Designing a minibinder against a bacterial RNA polymerase sigma factor

The target, a sigma factor from Pseudomonadota or one domain of it: MQEESTDEALMLAYGAGDVGAFQTLYARHRGPLFRHLTRQLRDAALAEEFFQDTWQRVITARERYRPEAKFATWLYQIAHNRVADHWRAKQHRPDAPGDATELAERLPDPDSPERSLSAFEERRRLQLALEELPEDQREVVLLRLEQELSLEEIGEITGVGRETVKSRLRYAMDKLRARLRP

The starting binder, 64 residues long: MEEIHKEVIGKDFSDLSEEDQQLLRDAYPFLKKKAKSEKHLKILYSHFYYRYVDIYNTLKKKIL

Computed backbone of the complex, before any changes:
Amino acid sequence: MQEESTDEALMLAYGAGDVGAFQTLYARHRGPLFRHLTRQLRDAALAEEFFQDTWQRVITARERYRPEAKFATWLYQIAHNRVADHWRAKQHRPDAPGDATELAERLPDPDSPERSLSAFEERRRLQLALEELPEDQREVVLLRLEQELSLEEIGEITGVGRETVKSRLRYAMDKLRARLRP
Amino acid sequence: MEEIHKEVIGKDFSDLSEEDQQLLRDAYPFLKKKAKSEKHLKILYSHFYYRYVDIYNTLKKKIL
């Protein structure tokens, strides 16, 4: 049954010509991957672009793929590299706020002030706290808490040692807790 | 809006807490106003959802 196939087995089957294996693999990962990119990139159009770029790299690599690490680790490494390239190039131009971010800043609406003051305020504070983190710390906390990846796996994704990942996570969590205290 | 949620998020809108449902209902008219096309609306909706609804639910309990 396809539910029993590992990601690595599906990717090897895809490299051998099994398009159905790719469809299963894509279906498993498209949601989590797009979510990850959306959380790292303010610009919704960039998140969509980098999502497509990541999958294009998987497709291009299909015949050379070897399962040296978990497929998910490799997938997120590709995404990491694309995002890192963007930030390196961006040292010349900062991101502009996206339309969704602009909309959130224009909430609350007079029609729902109590909801605007309580529920949205906490959500906006969390998002701002994440945005205040250095990129390397934000990436580690998102990978750890949302993707449930091990510190070693995150190190493979980000190109740093496990102890560096642990330090970044601790620093990020301390900042987030300090920013979000009641 | 509920059909857009199912299409772009992959879950039923009714699965959300009442608070989250209301937050999205409050935001949706602004998203529609800003959208230049149906495709653009779906992108704006999913972006808003992941940044302000899903991330909060996922991370609040692990941070606090």

The site is mostly helical. Nonpolar target residues such as Phe34, Leu103, Phe120 and Leu145 lie among charged ones such as Arg35, Arg39, Glu122 and Arg123. The binder meets them mainly with helices 2, 3 and 4. Every structure and outcome here is computed rather than measured. Each trial is compared with the template, the best design so far, and only improvements are carried forward.

1. Problem: What does Phe30→Tyr, in helix 2, do? Solution: Predicted binding is unchanged. Phenylalanine rests against target Leu103 and Leu107, while tyrosine keeps only Leu103 and its hydroxyl gains no partner.

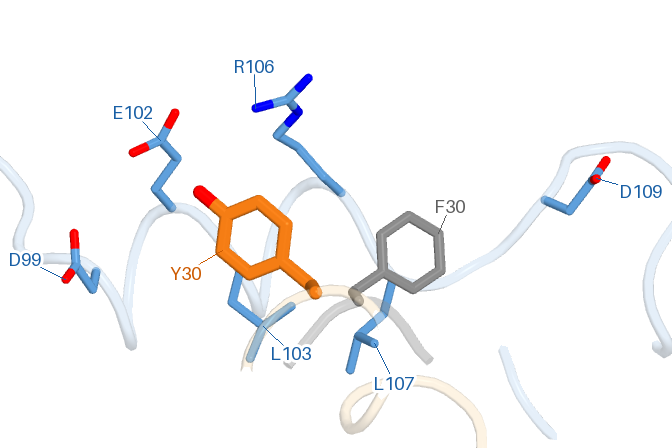
Phe30→Tyr, with the old side chain gray, the new one orange, and target residues including Leu103 and Leu107 blue. These views use one predicted model apiece and draw its polar contacts as dashes; a bond that most other predictions lack is treated as absent in the text.

2. Problem: How does Ile55→Thr, in the loop before helix 4, fare? Solution: It makes no real difference to predicted binding. Packing against target Arg39, Leu126 and Leu130 gives way to a hydrogen bond with Arg39, apparently an even trade.

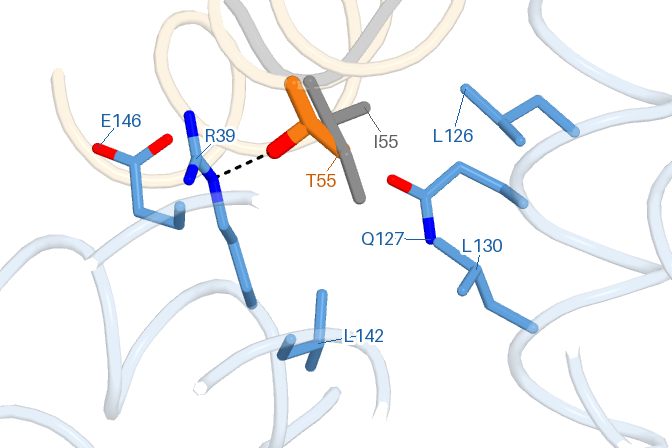
Ile55→Thr beside target Arg39, Leu126 and Leu130.

3. Problem: What follows from Leu44→Tyr/Arg51→Asn in helix 3? Solution: Predicted binding stays level. Position 44 leaves target Asp99 and only grazes Ala44. Asn51 hydrogen-bonds to target Thr38, giving up a salt bridge with Glu131 but removing a positive charge near Arg42. Binder His47 also loses its hydrogen bonds to the target backbone. Gains and losses may cancel.

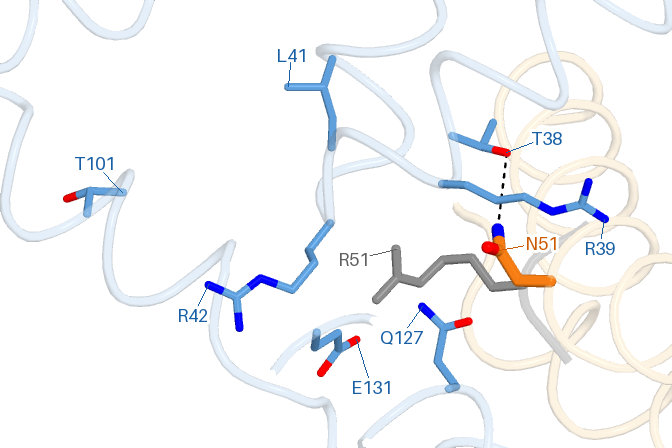
Arg51→Asn among target Thr38, Arg42 and Glu131.

4. Problem: What about Phe48→Leu/Val53→Arg, also in helix 3? Solution: The pair is predicted to weaken binding. In the template, Phe48 lies against target Ala104 and Leu107, and Val53 brushes Arg123. The variant cannot be placed reliably. Lost aromatic packing or repulsion from target Arg123 could be responsible, but neither change is tested alone.

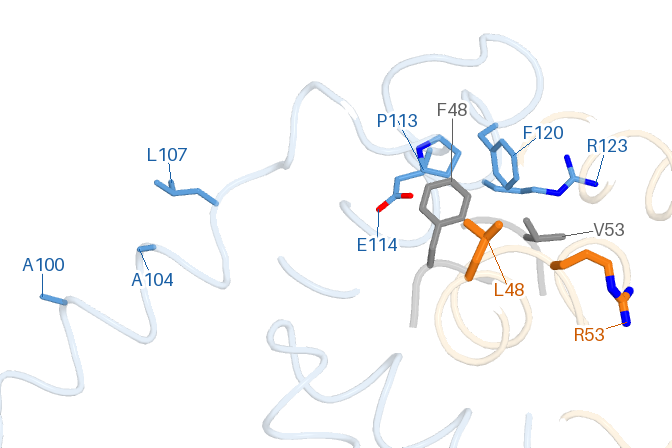
Phe48→Leu/Val53→Arg with target Ala104, Leu107 and Arg123.

5. Problem: Does Leu64→Trp, at the binder's C-terminus, matter? Solution: It is expected neither to help nor to hurt. Tryptophan settles against target Leu180, which leucine hardly reaches, so extra contact at this edge seems worth little.

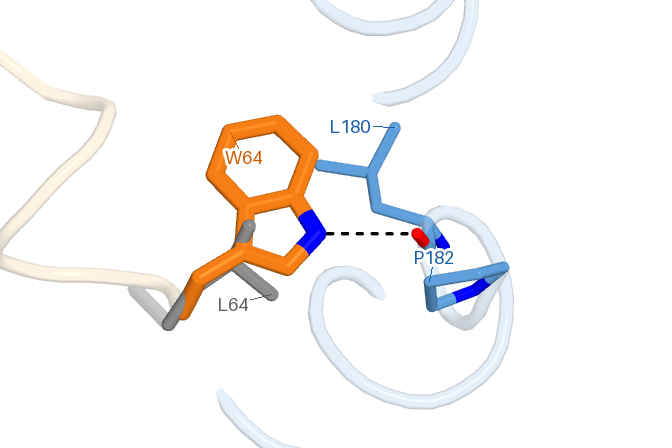
Leu64→Trp near target Leu180 and Pro182.

6. Problem: What happens with Leu23→Glu/Leu64→Tyr, in helix 2 and at the terminus? Solution: Predicted binding is reduced. Leu23 sits against target Phe120 and Arg123, and Leu64 skims Leu180, but the variant yields no dependable arrangement. Since position 64 tolerates another aromatic residue, a charge beside target Phe120 is the likelier cause, though unproven.

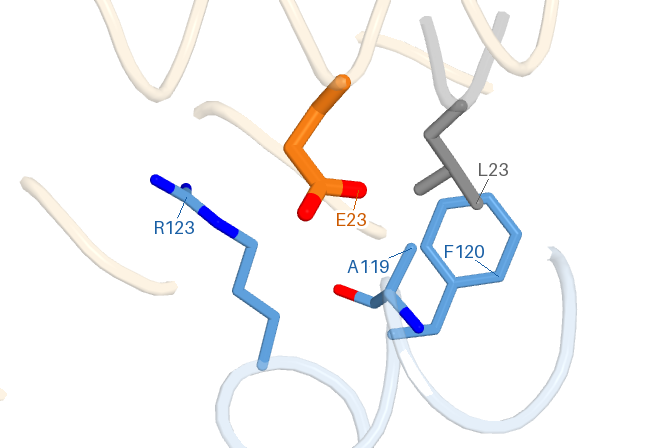
Leu23→Glu facing target Ala119, Phe120 and Arg123.

7. Problem: How does Glu19→Gln/Asp54→Tyr, in helix 2 and the loop before helix 4, compare? Solution: Predicted binding is unchanged. Gln19 keeps target Ala119 but loses the salt bridge to Arg123. Tyr54 exchanges a bridge to target Arg39 for packing on Arg35 and Glu146. Removing a negative charge near Glu146 may compensate, although contacts also shift elsewhere.

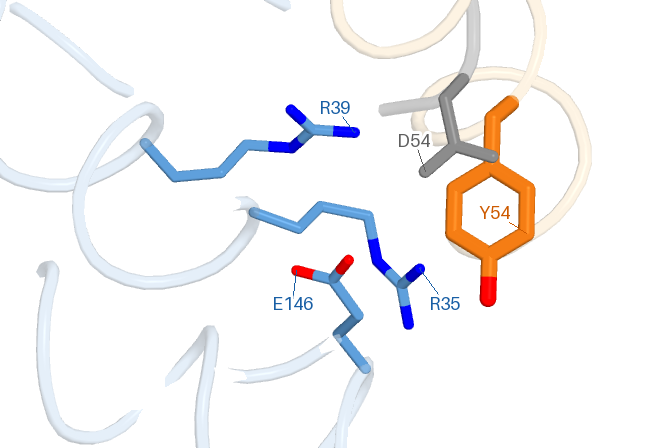
Asp54→Tyr with target Arg35, Arg39 and Glu146.

8. Problem: What is the effect of Leu59→Arg in helix 4? Solution: It is predicted to weaken binding sharply. Leucine nestles against target Leu145 and Glu146, while the arginine variant has no trustworthy placement. Despite the nearby glutamate, this leucine-rich patch probably accommodates a long, charged side chain poorly.

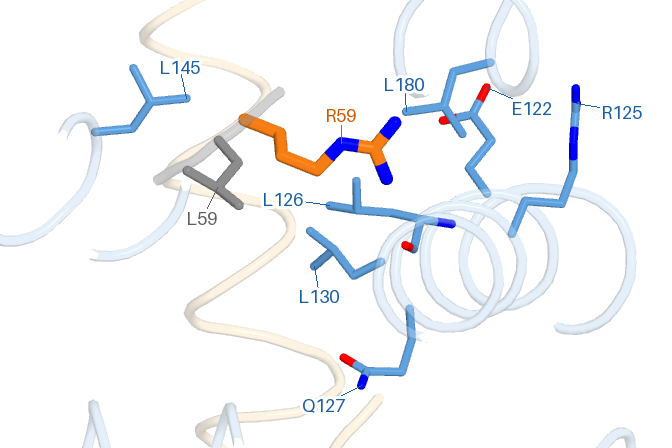
Leu59→Arg laid onto the template's pose, near target Leu126, Leu130 and Leu145.

9. Problem: What does His47→Tyr, in helix 3, do? Solution: Predicted binding is improved, and this becomes the template. Tyrosine retains histidine's packing on target Thr38, Arg42, Ala44 and Ala100 and adds Asp43 and Ala47. It keeps the hydrogen bond to the target backbone at Leu41, while the one at Arg42 moves to Asp43. The larger ring seems to fill the space better while still offering a polar group.

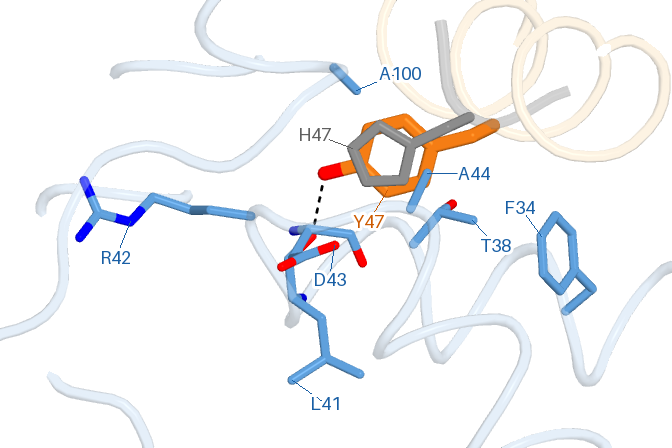
His47→Tyr among target Thr38, Leu41, Arg42, Asp43 and Ala44.

10. Problem: How does Leu23→Ile, in helix 2, fare? Solution: It is predicted to strengthen binding and joins Tyr47 in the template. Leucine by now contacts only target Phe120, whereas isoleucine also reaches Ala119 and Arg123. Branching nearer the backbone may suit this surface. Other contacts come and go, including a new salt bridge from binder Lys34 to target Asp99, so the benefit may not be wholly local.

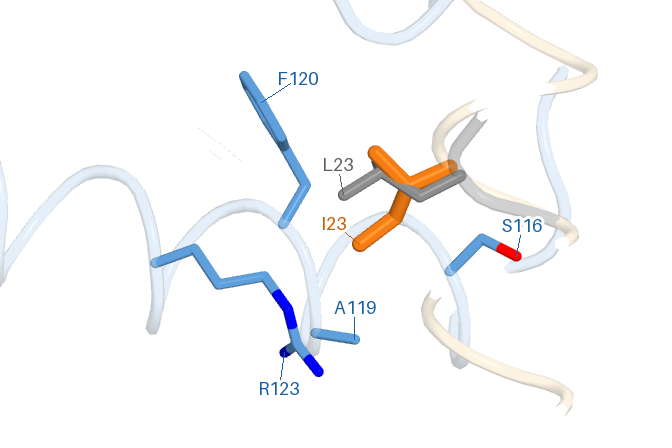
Leu23→Ile against target Ala119, Phe120 and Arg123.

11. Problem: What about Glu19→Ile, one helical turn away? Solution: Predicted binding holds steady. Glutamate contacts target Ala119 and forms a salt bridge with Arg123, while isoleucine only grazes both. As in trial 7, that bridge looks dispensable.

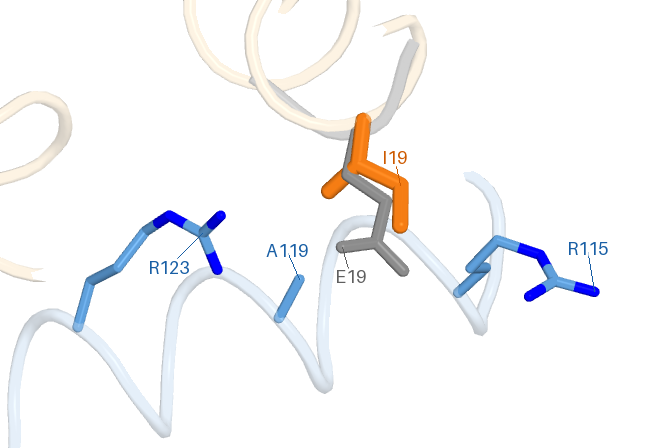
Glu19→Ile near target Arg115, Ala119 and Arg123.

12. Problem: What follows from Ser46→Ala/Ile55→Gly, in helix 3 and the next loop? Solution: Predicted binding is greatly improved, and both changes enter the template. Ala46 lies against target Phe34, as serine does. Gly55 gives up packing on target Arg39, Leu126, Gln127 and Leu130, leaving only glancing contacts. Elsewhere, backbone hydrogen bonds appear between binder Ile9 and target Arg30 and between binder Arg51 and target Thr38, while binder Tyr47 and Tyr50 lose bonds. Alanine may favor the helix and suit the nonpolar ring, and glycine may let the binder reseat itself. Neither can be credited alone.

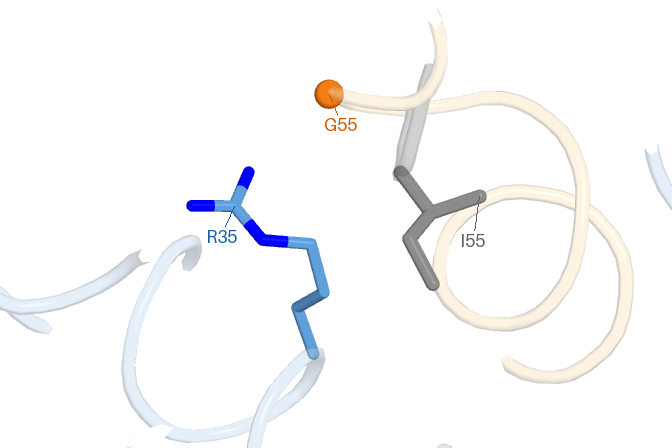
Ile55→Gly near target Arg35, with the old binder laid onto the new pose.

13. Problem: What is the effect of Ile23→Trp in helix 2? Solution: It is expected to hurt binding, so Ile23 stays. Tryptophan keeps target Phe120 and Arg123 but loses Ala119. Binder Phe48 and Tyr52 both come away from target Phe120, although Tyr52 gains a backbone hydrogen bond to Arg123. The bulky ring probably disturbs its neighbors' packing.

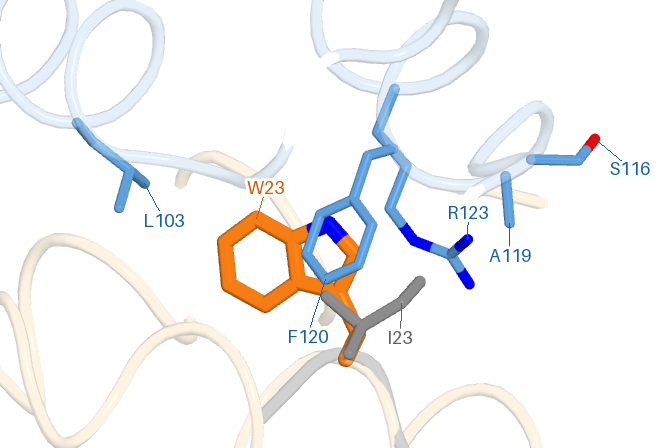
Ile23→Trp against target Ala119, Phe120 and Arg123.

14. Problem: How does Glu19→Asp, in helix 2, compare? Solution: Predicted binding is unchanged. The shorter acid still touches target Ala119 but pairs with Arg115 instead of Arg123, and binder Asp26 gains a hydrogen bond to target Ser112. Either arginine seems an adequate partner.

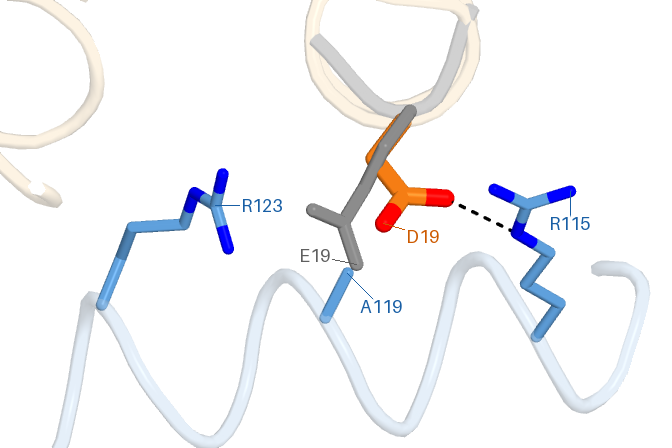
Glu19→Asp with target Arg115, Ala119 and Arg123.

15. Problem: Does Leu59→Ile, in helix 4, matter? Solution: Predicted binding is about the same. Isoleucine keeps target Leu145 and Glu146 but loses Leu126, while binder Ile63 gains packing on target Leu145 and Arg177. Together with trial 8, this suggests that nonpolar character matters more here than exact shape.

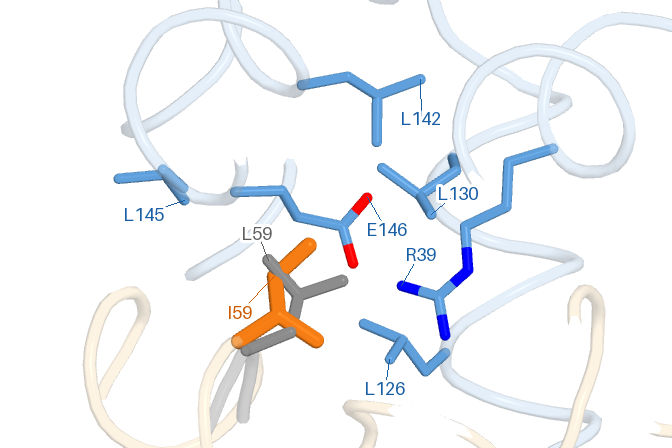
Leu59→Ile among target Leu126, Leu145 and Glu146.

16. Problem: What happens with Leu44→Asn in helix 3? Solution: No effect on binding is predicted. Leucine only skims target Ala44 and Asp99, and asparagine skims Ala44 alone, so there appears to be little to lose.

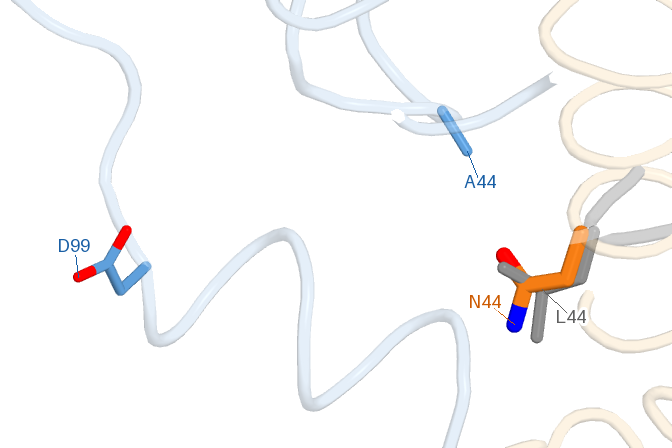
Leu44→Asn near target Ala44 and Asp99.

The best design carries Leu23→Ile/Ser46→Ala/His47→Tyr/Ile55→Gly. Its predicted binding is far better than the starting binder's, and its interface is modelled with confidence.

Its sequence: MEEIHKEVIGKDFSDLSEEDQQILRDAYPFLKKKAKSEKHLKILYAYFYYRYVDGYNTLKKKIL

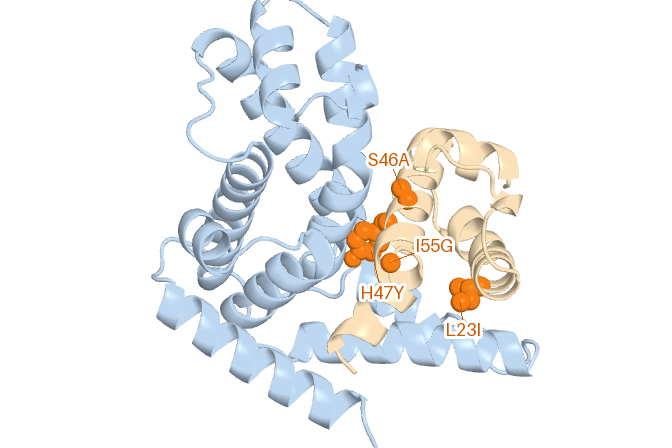
The final complex, with the target pale blue, the binder pale orange and the changed side chains as orange spheres.

What does this target want from a binder? The predictions favor tyrosine at binder position 47, packing around target Thr38 and Ala44 and hydrogen-bonding to the Leu41 backbone. They favor a medium-sized nonpolar residue at 23, with isoleucine the best tried, sharing target Phe120 with binder Phe48 and Tyr52. They also favor leucine or isoleucine at 59, against target Leu145, and the small pair Ala46 and Gly55, taken together.

The changes tried at binder positions 19, 30 and 44, and tryptophan at 64, bring no predicted gain. The predictions argue most strongly against arginine at 59, and also against tryptophan at 23. Glutamate at 23, leucine at 48 and arginine at 53 are suspect too, though each is seen only alongside another change.